Client: The target is a bacterial hypervirulence associated protein TUDOR domain-containing protein, with this sequence: MAQKFQKNQYVRWNYGSGTAKGQIKESYKQKVTKTIKGNEVTRNASDDEPAYLIEQEDGDEVLKSESELSDA

The starting antibody Fv, numbered sequentially along each chain, is: VH: EVQLVQSGAEVKKPGASVKVSCKASGYTYTANLFHWVRQAPGQGLEWIGGINVYKRKTYYRRKFQGRVTMTADTSTSTVYMELSSLRSEDTAVYYCARKGYYSPDIPPETWYWGQGTLVTVSS VL: DVQVTQSPSSLSASVGDRVTITCRSSQSLQIGDWFNLLSWYLHKPGKAPQLLIYDASTRASGVPDRFSGSGSGTDFTLTISSLQPEDFATYYCLQLIRKPLTFGQGTKVEIK

Computed backbone of the complex, before any changes:
Amino acid sequence: MAQKFQKNQYVRWNYGSGTAKGQIKESYKQKVTKTIKGNEVTRNASDDEPAYLIEQEDGDEVLKSESELSDA
Amino acid sequence: EVQLVQSGAEVKKPGASVKVSCKASGYTYTANLFHWVRQAPGQGLEWIGGINVYKRKTYYRRKFQGRVTMTADTSTSTVYMELSSLRSEDTAVYYCARKGYYSPDIPPETWYWGQGTLVTVSS
Amino acid sequence: DVQVTQSPSSLSASVGDRVTITCRSSQSLQIGDWFNLLSWYLHKPGKAPQLLIYDASTRASGVPDRFSGSGSGTDFTLTISSLQPEDFATYYCLQLIRKPLTFGQGTKVEIK
């Protein structure tokens, strides 16, 4: 299945009562773990549920599964 | 809850350097992006640059490139801005600001500000 | 670089007046359909800048509802529906879409 989002595309996700955004930097179709702000974050990525490393405007990164994301 | 405490006022001669500190407390010990902003007398706010402490990346406005250095000491949760080759037009109040605590309820565009540090450059 | 320009540079108003300040950007500040990366700040002498509005129209926590923001793309407006004595200050827009971050030149609001 083709991945929904492409490198450098802006995406959005919900956090609490707010909405965040960033740009796709990398994609993964297998389990991935990244250290983000000193914490390990894991997504069980697959061909059907890719995960993405996303960079925010300040250079911070988040790791999100495709189902957590929408077009910005 | 997040507090940014800056070092005290400085008086410098032209040609000298100044290093302003900005210590974060509360939940910012692994703080991400800090900004430095100044306001000269009778002037508006001016972004100088910033440092992402986690990624160890700096961003400088072109007019300050070559004269400004931003560094961080993660063990003390302190960021620094050093401005060299001071001129009288560098007289200003210098503010550090931090992007808000990243959590589900705090949007990334919210900043917490230090109290400001007056730097006076006079002969 | 992205430039932002405020209008007016200064104004005089009375308590209770409706005040409108505009900010025009040299480039679109819009990302997708959902985001406009423009903030409004209040700044008083001797104090740190205070965030009023972010993402063009979202009021920051603790900011009175007399402050509102609107606009998208390149044209933005801050409105104070009924000016209060504590609103005497200089107001700045700030674009956050790309570095270097840039403030508008400021709008000084003086009480008649």

Consultant: All the structures and effects we discuss are computed predictions, and real binding may differ.

Client: The first round makes heavy Y102P and light D33S. Heavy Tyr102, in CDR-H3, rests against target Lys37, and light Asp33, in CDR-L1, shares a backbone hydrogen bond with target Ala72. True or false: these changes would favor binding.

Consultant: False; they are predicted to disfavor it, so the start remains the parent sequence. The variant cannot be placed reliably on the target, which leaves no contacts to explain the result.

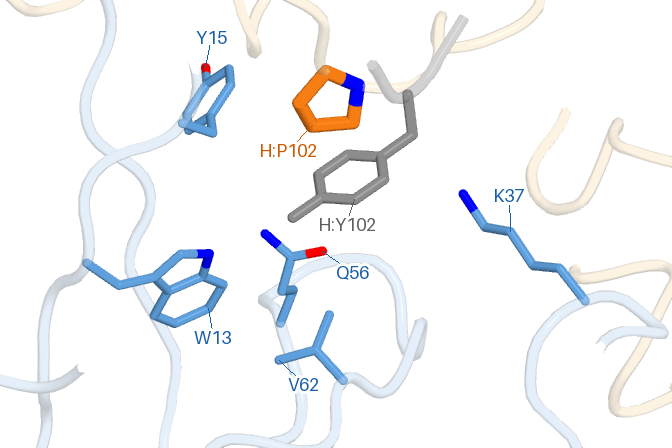
Heavy Y102P is overlaid on the earlier pose near target Tyr15, Lys37 and Gln56, with the old side chain gray, the new one orange and target residues blue. Each close-up shows one of several predicted models, with close polar atoms joined by dashes; the text counts only contacts that most of the models share.

Client: Next, light D33S comes with heavy A31S, where the CDR-H1 alanine has no stable contact. Is this variant worth pursuing?

Consultant: Yes, it is predicted to bind better and becomes the parent sequence. The binder shifts, heavy Ser31 hydrogen-bonds to target Asp58, and light Ser33 keeps the backbone bond. Heavy Tyr101 meets target Lys37, though salt bridges to target Asp60 and Lys21 are lost. A hydroxyl paired with a carboxylate plausibly helps, but this round cannot separate the changes.

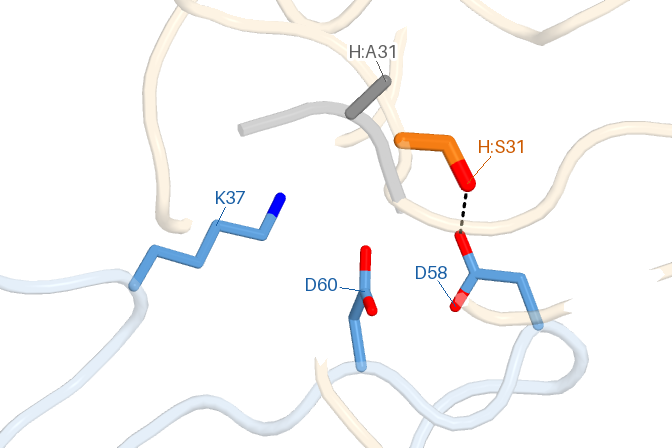
Heavy A31S is shown in the new pose with target Lys37, Asp58 and Asp60.

Client: Heavy I106L alters a CDR-H3 residue lying against target Tyr15. Does the variant retain less affinity than the parent sequence?

Consultant: No, its predicted affinity is about the same, and the change is not kept. The leucine only grazes target Ser17, suggesting that the isoleucine's contact contributes little.

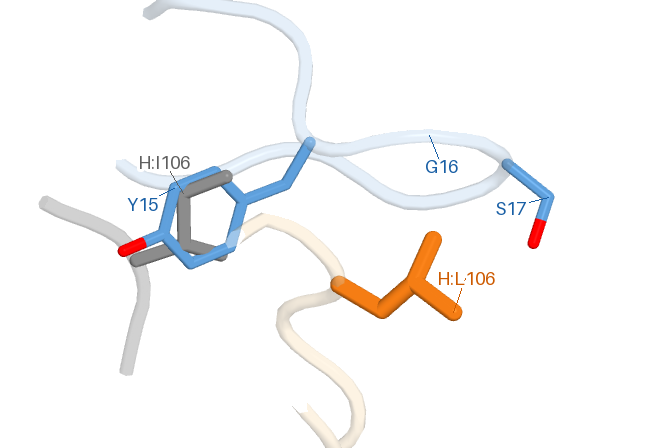
Heavy I106L is shown in the new pose beside target Tyr15, Gly16 and Ser17.

Client: Now heavy P108H with light W34Y. Heavy Pro108 in CDR-H3 brushes target Tyr15, while light Trp34 in CDR-L1 lies against target Arg12 and Ala72. Claim: variant and parent sequence bind about equally. True or false?

Consultant: False; the variant is predicted to bind better, and both changes carry forward. Light Tyr34 keeps the tryptophan's partners, and heavy His108 has no lasting contact. A smaller ring appears sufficient, but the contacts don't explain the gain.

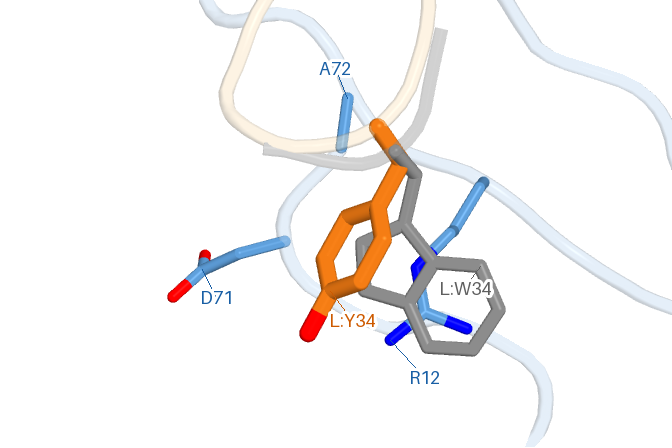
Light W34Y is shown with target Arg12, Asp71 and Ala72.

Client: Take heavy I106V with light Y34G. Heavy Ile106 sits against target Tyr15 and Gly18, and light Tyr34 against target Arg12 and Ala72. What does the pair do to affinity?

Consultant: It sharply reduces predicted affinity, so the parent sequence stays. The valine makes no consistent contact, and the glycine scarcely reaches target Ala72. Shrinking both side chains probably costs packing that a new salt bridge, from light Asp55 to target Lys21, cannot replace.

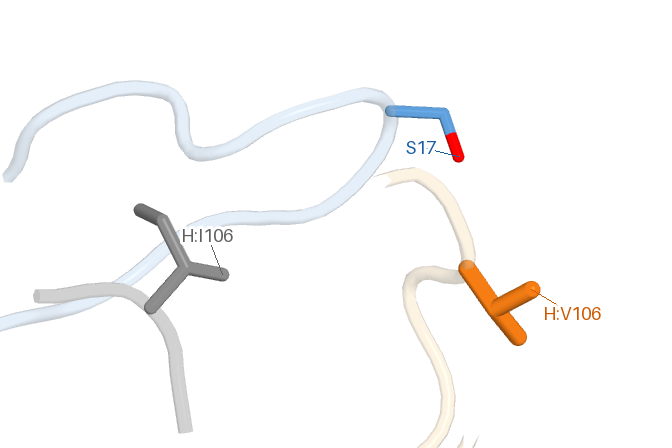
Heavy I106V is shown in the new pose near target Ser17.

Client: Next are heavy N32H and Y101N. Heavy Asn32 in CDR-H1 hydrogen-bonds to target Asp60. Heavy Tyr101 in CDR-H3 leans on target Lys37 and Gln56 and hydrogen-bonds to Gln56 and Asp58. True or false: these changes would favor binding.

Consultant: False; they are expected to disfavor it strongly and are dropped. The histidine leaves target Asp60 for Lys37, which the new asparagine only skims. Losing the hydrogen bonds to this acidic stretch is the likely cost, though either change could dominate.

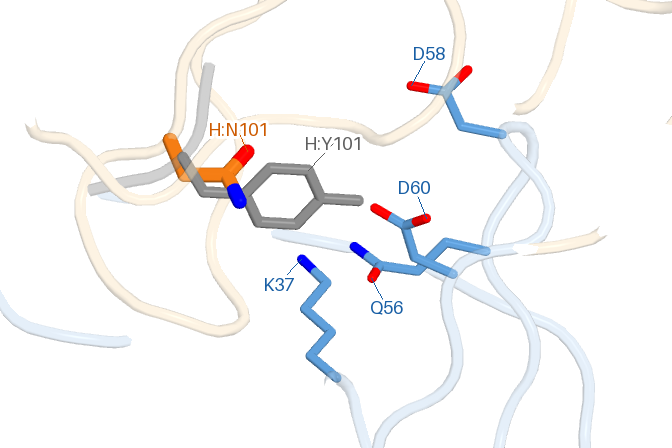
Heavy Y101N is shown with target Lys37, Gln56, Asp58 and Asp60.

Client: Heavy S103I comes with light G32Y. The CDR-H3 serine just brushes target Tyr15, as the CDR-L1 glycine does target Ala72. Is this variant worth pursuing?

Consultant: No, it is predicted to bind far worse. Heavy Ile103 settles against target Tyr15, but light Tyr32 still hardly meets target Ala72, and light Ser33 loses its backbone bond there. Glycine may allow a loop shape that tyrosine resists, although the isoleucine could also be responsible.

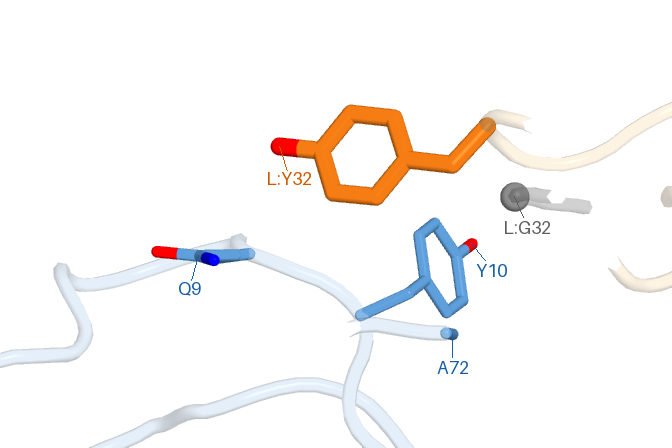
Light G32Y is shown near target Gln9, Tyr10 and Ala72.

Client: Heavy K55S replaces a CDR-H2 lysine that forms salt bridges with target Glu55 and Glu61 and hydrogen-bonds to the backbone of target Gly59. Does the variant retain less affinity?

Consultant: Yes, it is predicted to retain less, so the lysine stays. Serine holds no stable contact, and hydrogen bonds around target Asp58 and Asp60 rearrange. It presumably lacks the reach and positive charge to engage the glutamates.

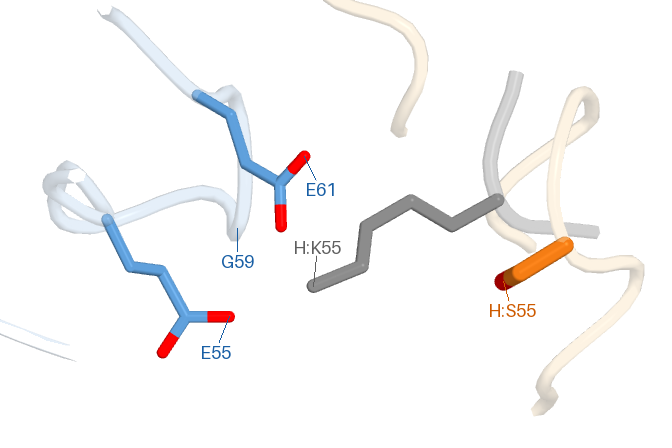
Heavy K55S is shown with target Glu55, Gly59 and Glu61.

Client: Heavy S31A restores alanine where serine hydrogen-bonds to target Asp58. Claim: variant and parent sequence bind about equally. True or false?

Consultant: False; modelled binding is far worse, and serine stays. Alanine merely grazes target Asp60, the binder shifts, and heavy Lys55 and Tyr101 lose hydrogen bonds too. This round isolates the position and suggests that the hydroxyl helps align neighboring loops.

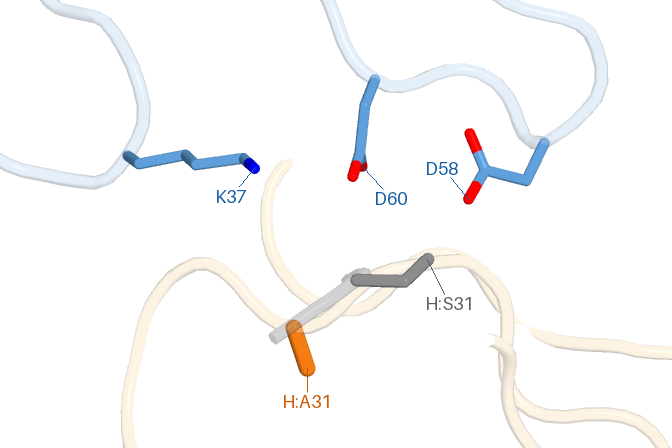
Heavy S31A is shown with target Lys37, Asp58 and Asp60.

Client: Now heavy P104E joins light Y34G. The CDR-H3 proline lightly touches target Ile36, Lys37, Asn39 and Val62, and the tyrosine rests on target Arg12 and Ala72. What happens to affinity?

Consultant: Predicted affinity falls steeply, and neither change is kept. In a shifted pose, the glutamate skims target Tyr15, and heavy Asp105 loses target Trp13, Val62 and Lys64. The glycine makes only a backbone bond to target Ala72. Both variants with light Y34G fare badly, which points to the missing ring without isolating it.

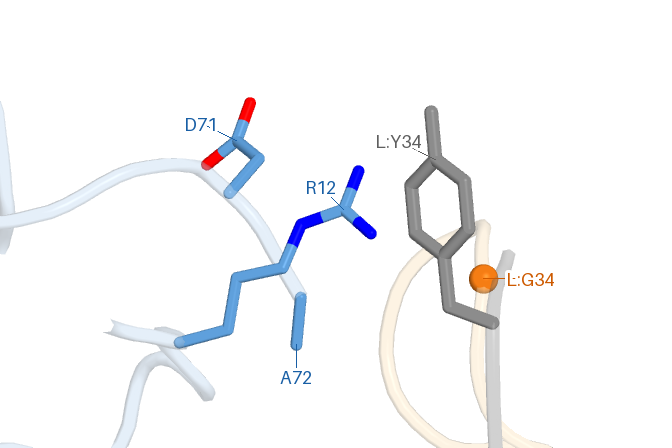
Light Y34G is shown with target Arg12, Asp71 and Ala72.

Client: This round makes heavy Y102P alone. In the current parent sequence, that tyrosine has no regular target partner. True or false: the change would favor binding.

Consultant: True, as predicted here, and this becomes the parent sequence. The pose shifts, with proline nestling against target Thr19 and Ala20. Heavy Thr30 gains a backbone bond to target Lys37, while heavy Lys55 loses target Glu61. The compact ring may fit this strand and stiffen the loop. Given the first round's result, its benefit seems to depend on the surrounding sequence.

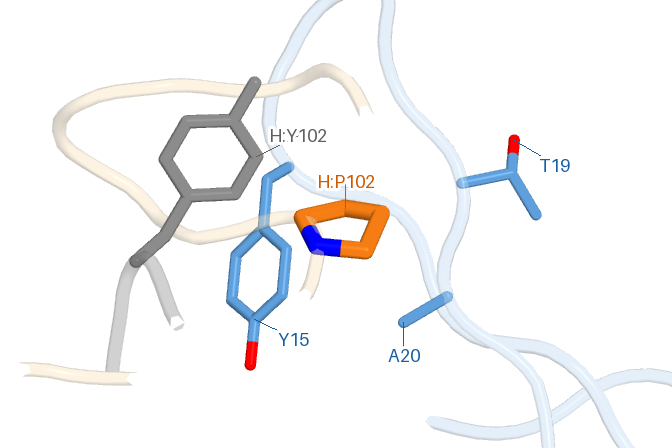
Heavy Y102P is shown in the new pose with target Tyr15, Thr19 and Ala20.

Client: Next come heavy Y101T and light L37D. Heavy Tyr101 now lies against target Gln56 and Asp60, hydrogen-bonding to Asp60 and the Asp58 backbone. Light Leu37 in CDR-L1 grazes target Lys21. Is this variant worth pursuing?

Consultant: No, its computed binding is far worse. The aspartate forms a salt bridge with target Lys21, but threonine has no lasting contact, and heavy Pro102 leaves target Thr19 and Ala20. Like asparagine earlier, threonine is probably too short to replace tyrosine, though neither change appears alone.

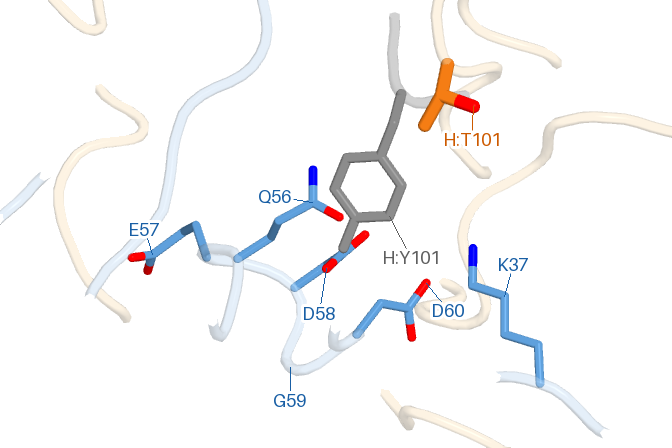
Heavy Y101T is shown with target Lys37 and the stretch from Gln56 to Asp60.

Client: Heavy R56G removes a CDR-H2 arginine that has no stable target contact. Does the variant retain less affinity?

Consultant: No, it is expected to retain about the same, and the parent sequence stands. Glycine finds no partner either, so this side chain probably matters little to the interface.

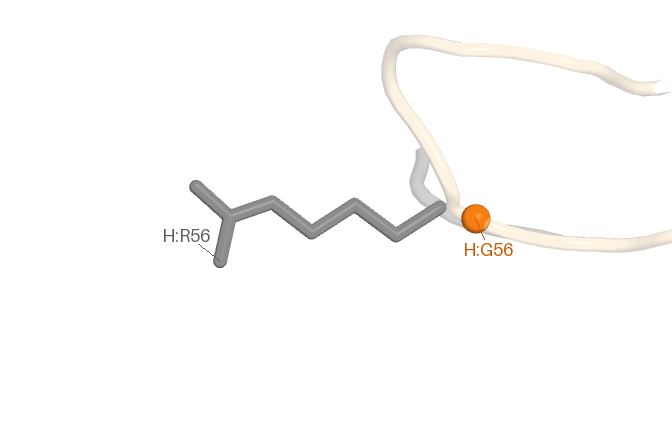
Heavy R56G is shown with no target residue close enough to draw.

Client: Consider heavy S103N with light Y34N. The serine brushes target Tyr15; the tyrosine lies against target Arg12 and Ala72, with a backbone bond to the latter. Claim: variant and parent sequence bind about equally. True or false?

Consultant: False; the variant is predicted to bind worse and is set aside. Heavy Asn103 still only brushes target Tyr15, while light Asn34 touches target Ala72 but loses Arg12. That again suggests a ring suits the arginine's flat face, though both changes may contribute.

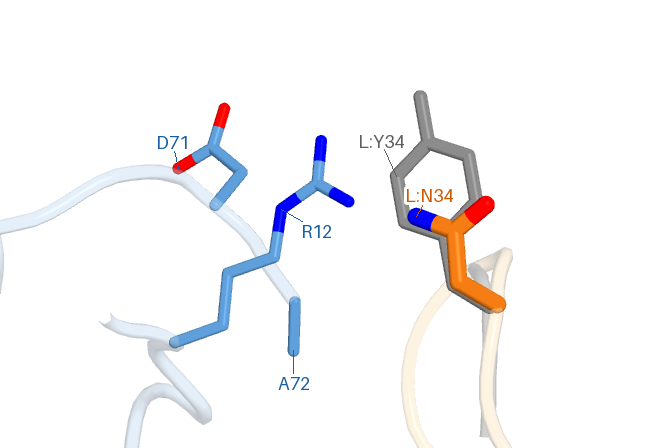
Light Y34N is shown with target Arg12, Asp71 and Ala72.

Client: Now heavy L33R and Y54L. The CDR-H1 leucine sits against target Asp58, and the CDR-H2 tyrosine has no consistent contact. What do these changes do to affinity?

Consultant: They reduce predicted affinity and are not kept. Heavy Arg33 forms salt bridges with target Glu57 and Asp58, and heavy Leu54 skims target Gly59. However, heavy Ser31 loses target Asp58, and heavy Lys55 loses its bridge to target Glu55. The arginine may be competing with an existing network.

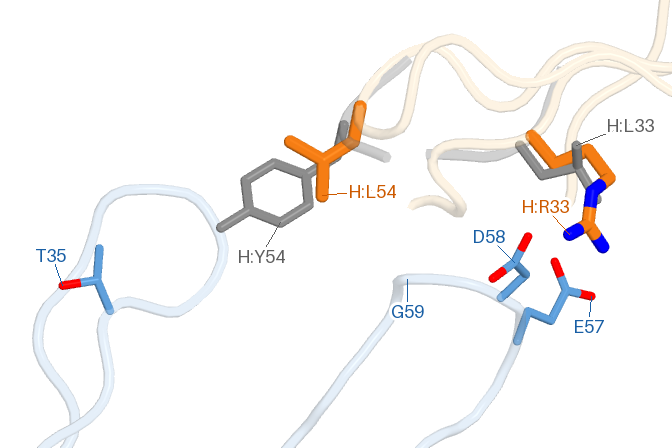
Heavy L33R and Y54L are shown with target Thr35, Glu57, Asp58 and Gly59.

Client: Which design ranks best overall?

Consultant: The one carrying heavy A31S, Y102P and P108H with light D33S and W34Y. It is predicted to bind far better than the start, with moderate confidence in its interface. Its sequence is: VH: EVQLVQSGAEVKKPGASVKVSCKASGYTYTSNLFHWVRQAPGQGLEWIGGINVYKRKTYYRRKFQGRVTMTADTSTSTVYMELSSLRSEDTAVYYCARKGYPSPDIPHETWYWGQGTLVTVSS VL: DVQVTQSPSSLSASVGDRVTITCRSSQSLQIGSYFNLLSWYLHKPGKAPQLLIYDASTRASGVPDRFSGSGSGTDFTLTISSLQPEDFATYYCLQLIRKPLTFGQGTKVEIK

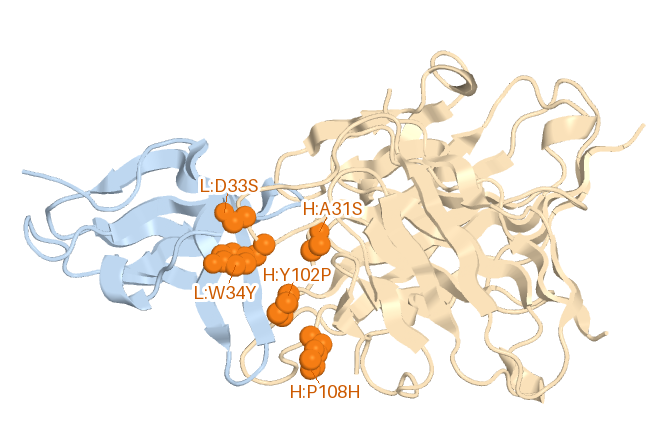
The whole final complex is shown with the target pale blue, the binder pale orange and side chains that differ from the start as orange spheres.

Client: What does this target want from a binder?

Consultant: The predictions favor hydrogen-bond donors around target Asp58 and Asp60: heavy Ser31 most clearly, alongside heavy Asn32, Asn52 and the long aromatic Tyr101. They also favor a long positive side chain, heavy Lys55, facing target Glu55.

Elsewhere, they favor rings. Heavy Pro102 fits target Thr19 and Ala20 in this sequence context, heavy Pro104 and Pro107 meet target Tyr15, and light Tyr34 and Phe35 cover target Arg12 and Ala72, supported by backbone bonds to Ala72.

They argue against removing the heavy Ser31 hydroxyl or shortening heavy Lys55. Less certainly, because the changes come in pairs, they disfavor small residues in place of heavy Tyr101 or light Tyr34, bulk in place of light Gly32, and new salt bridges gained at the expense of existing hydrogen bonds and packing.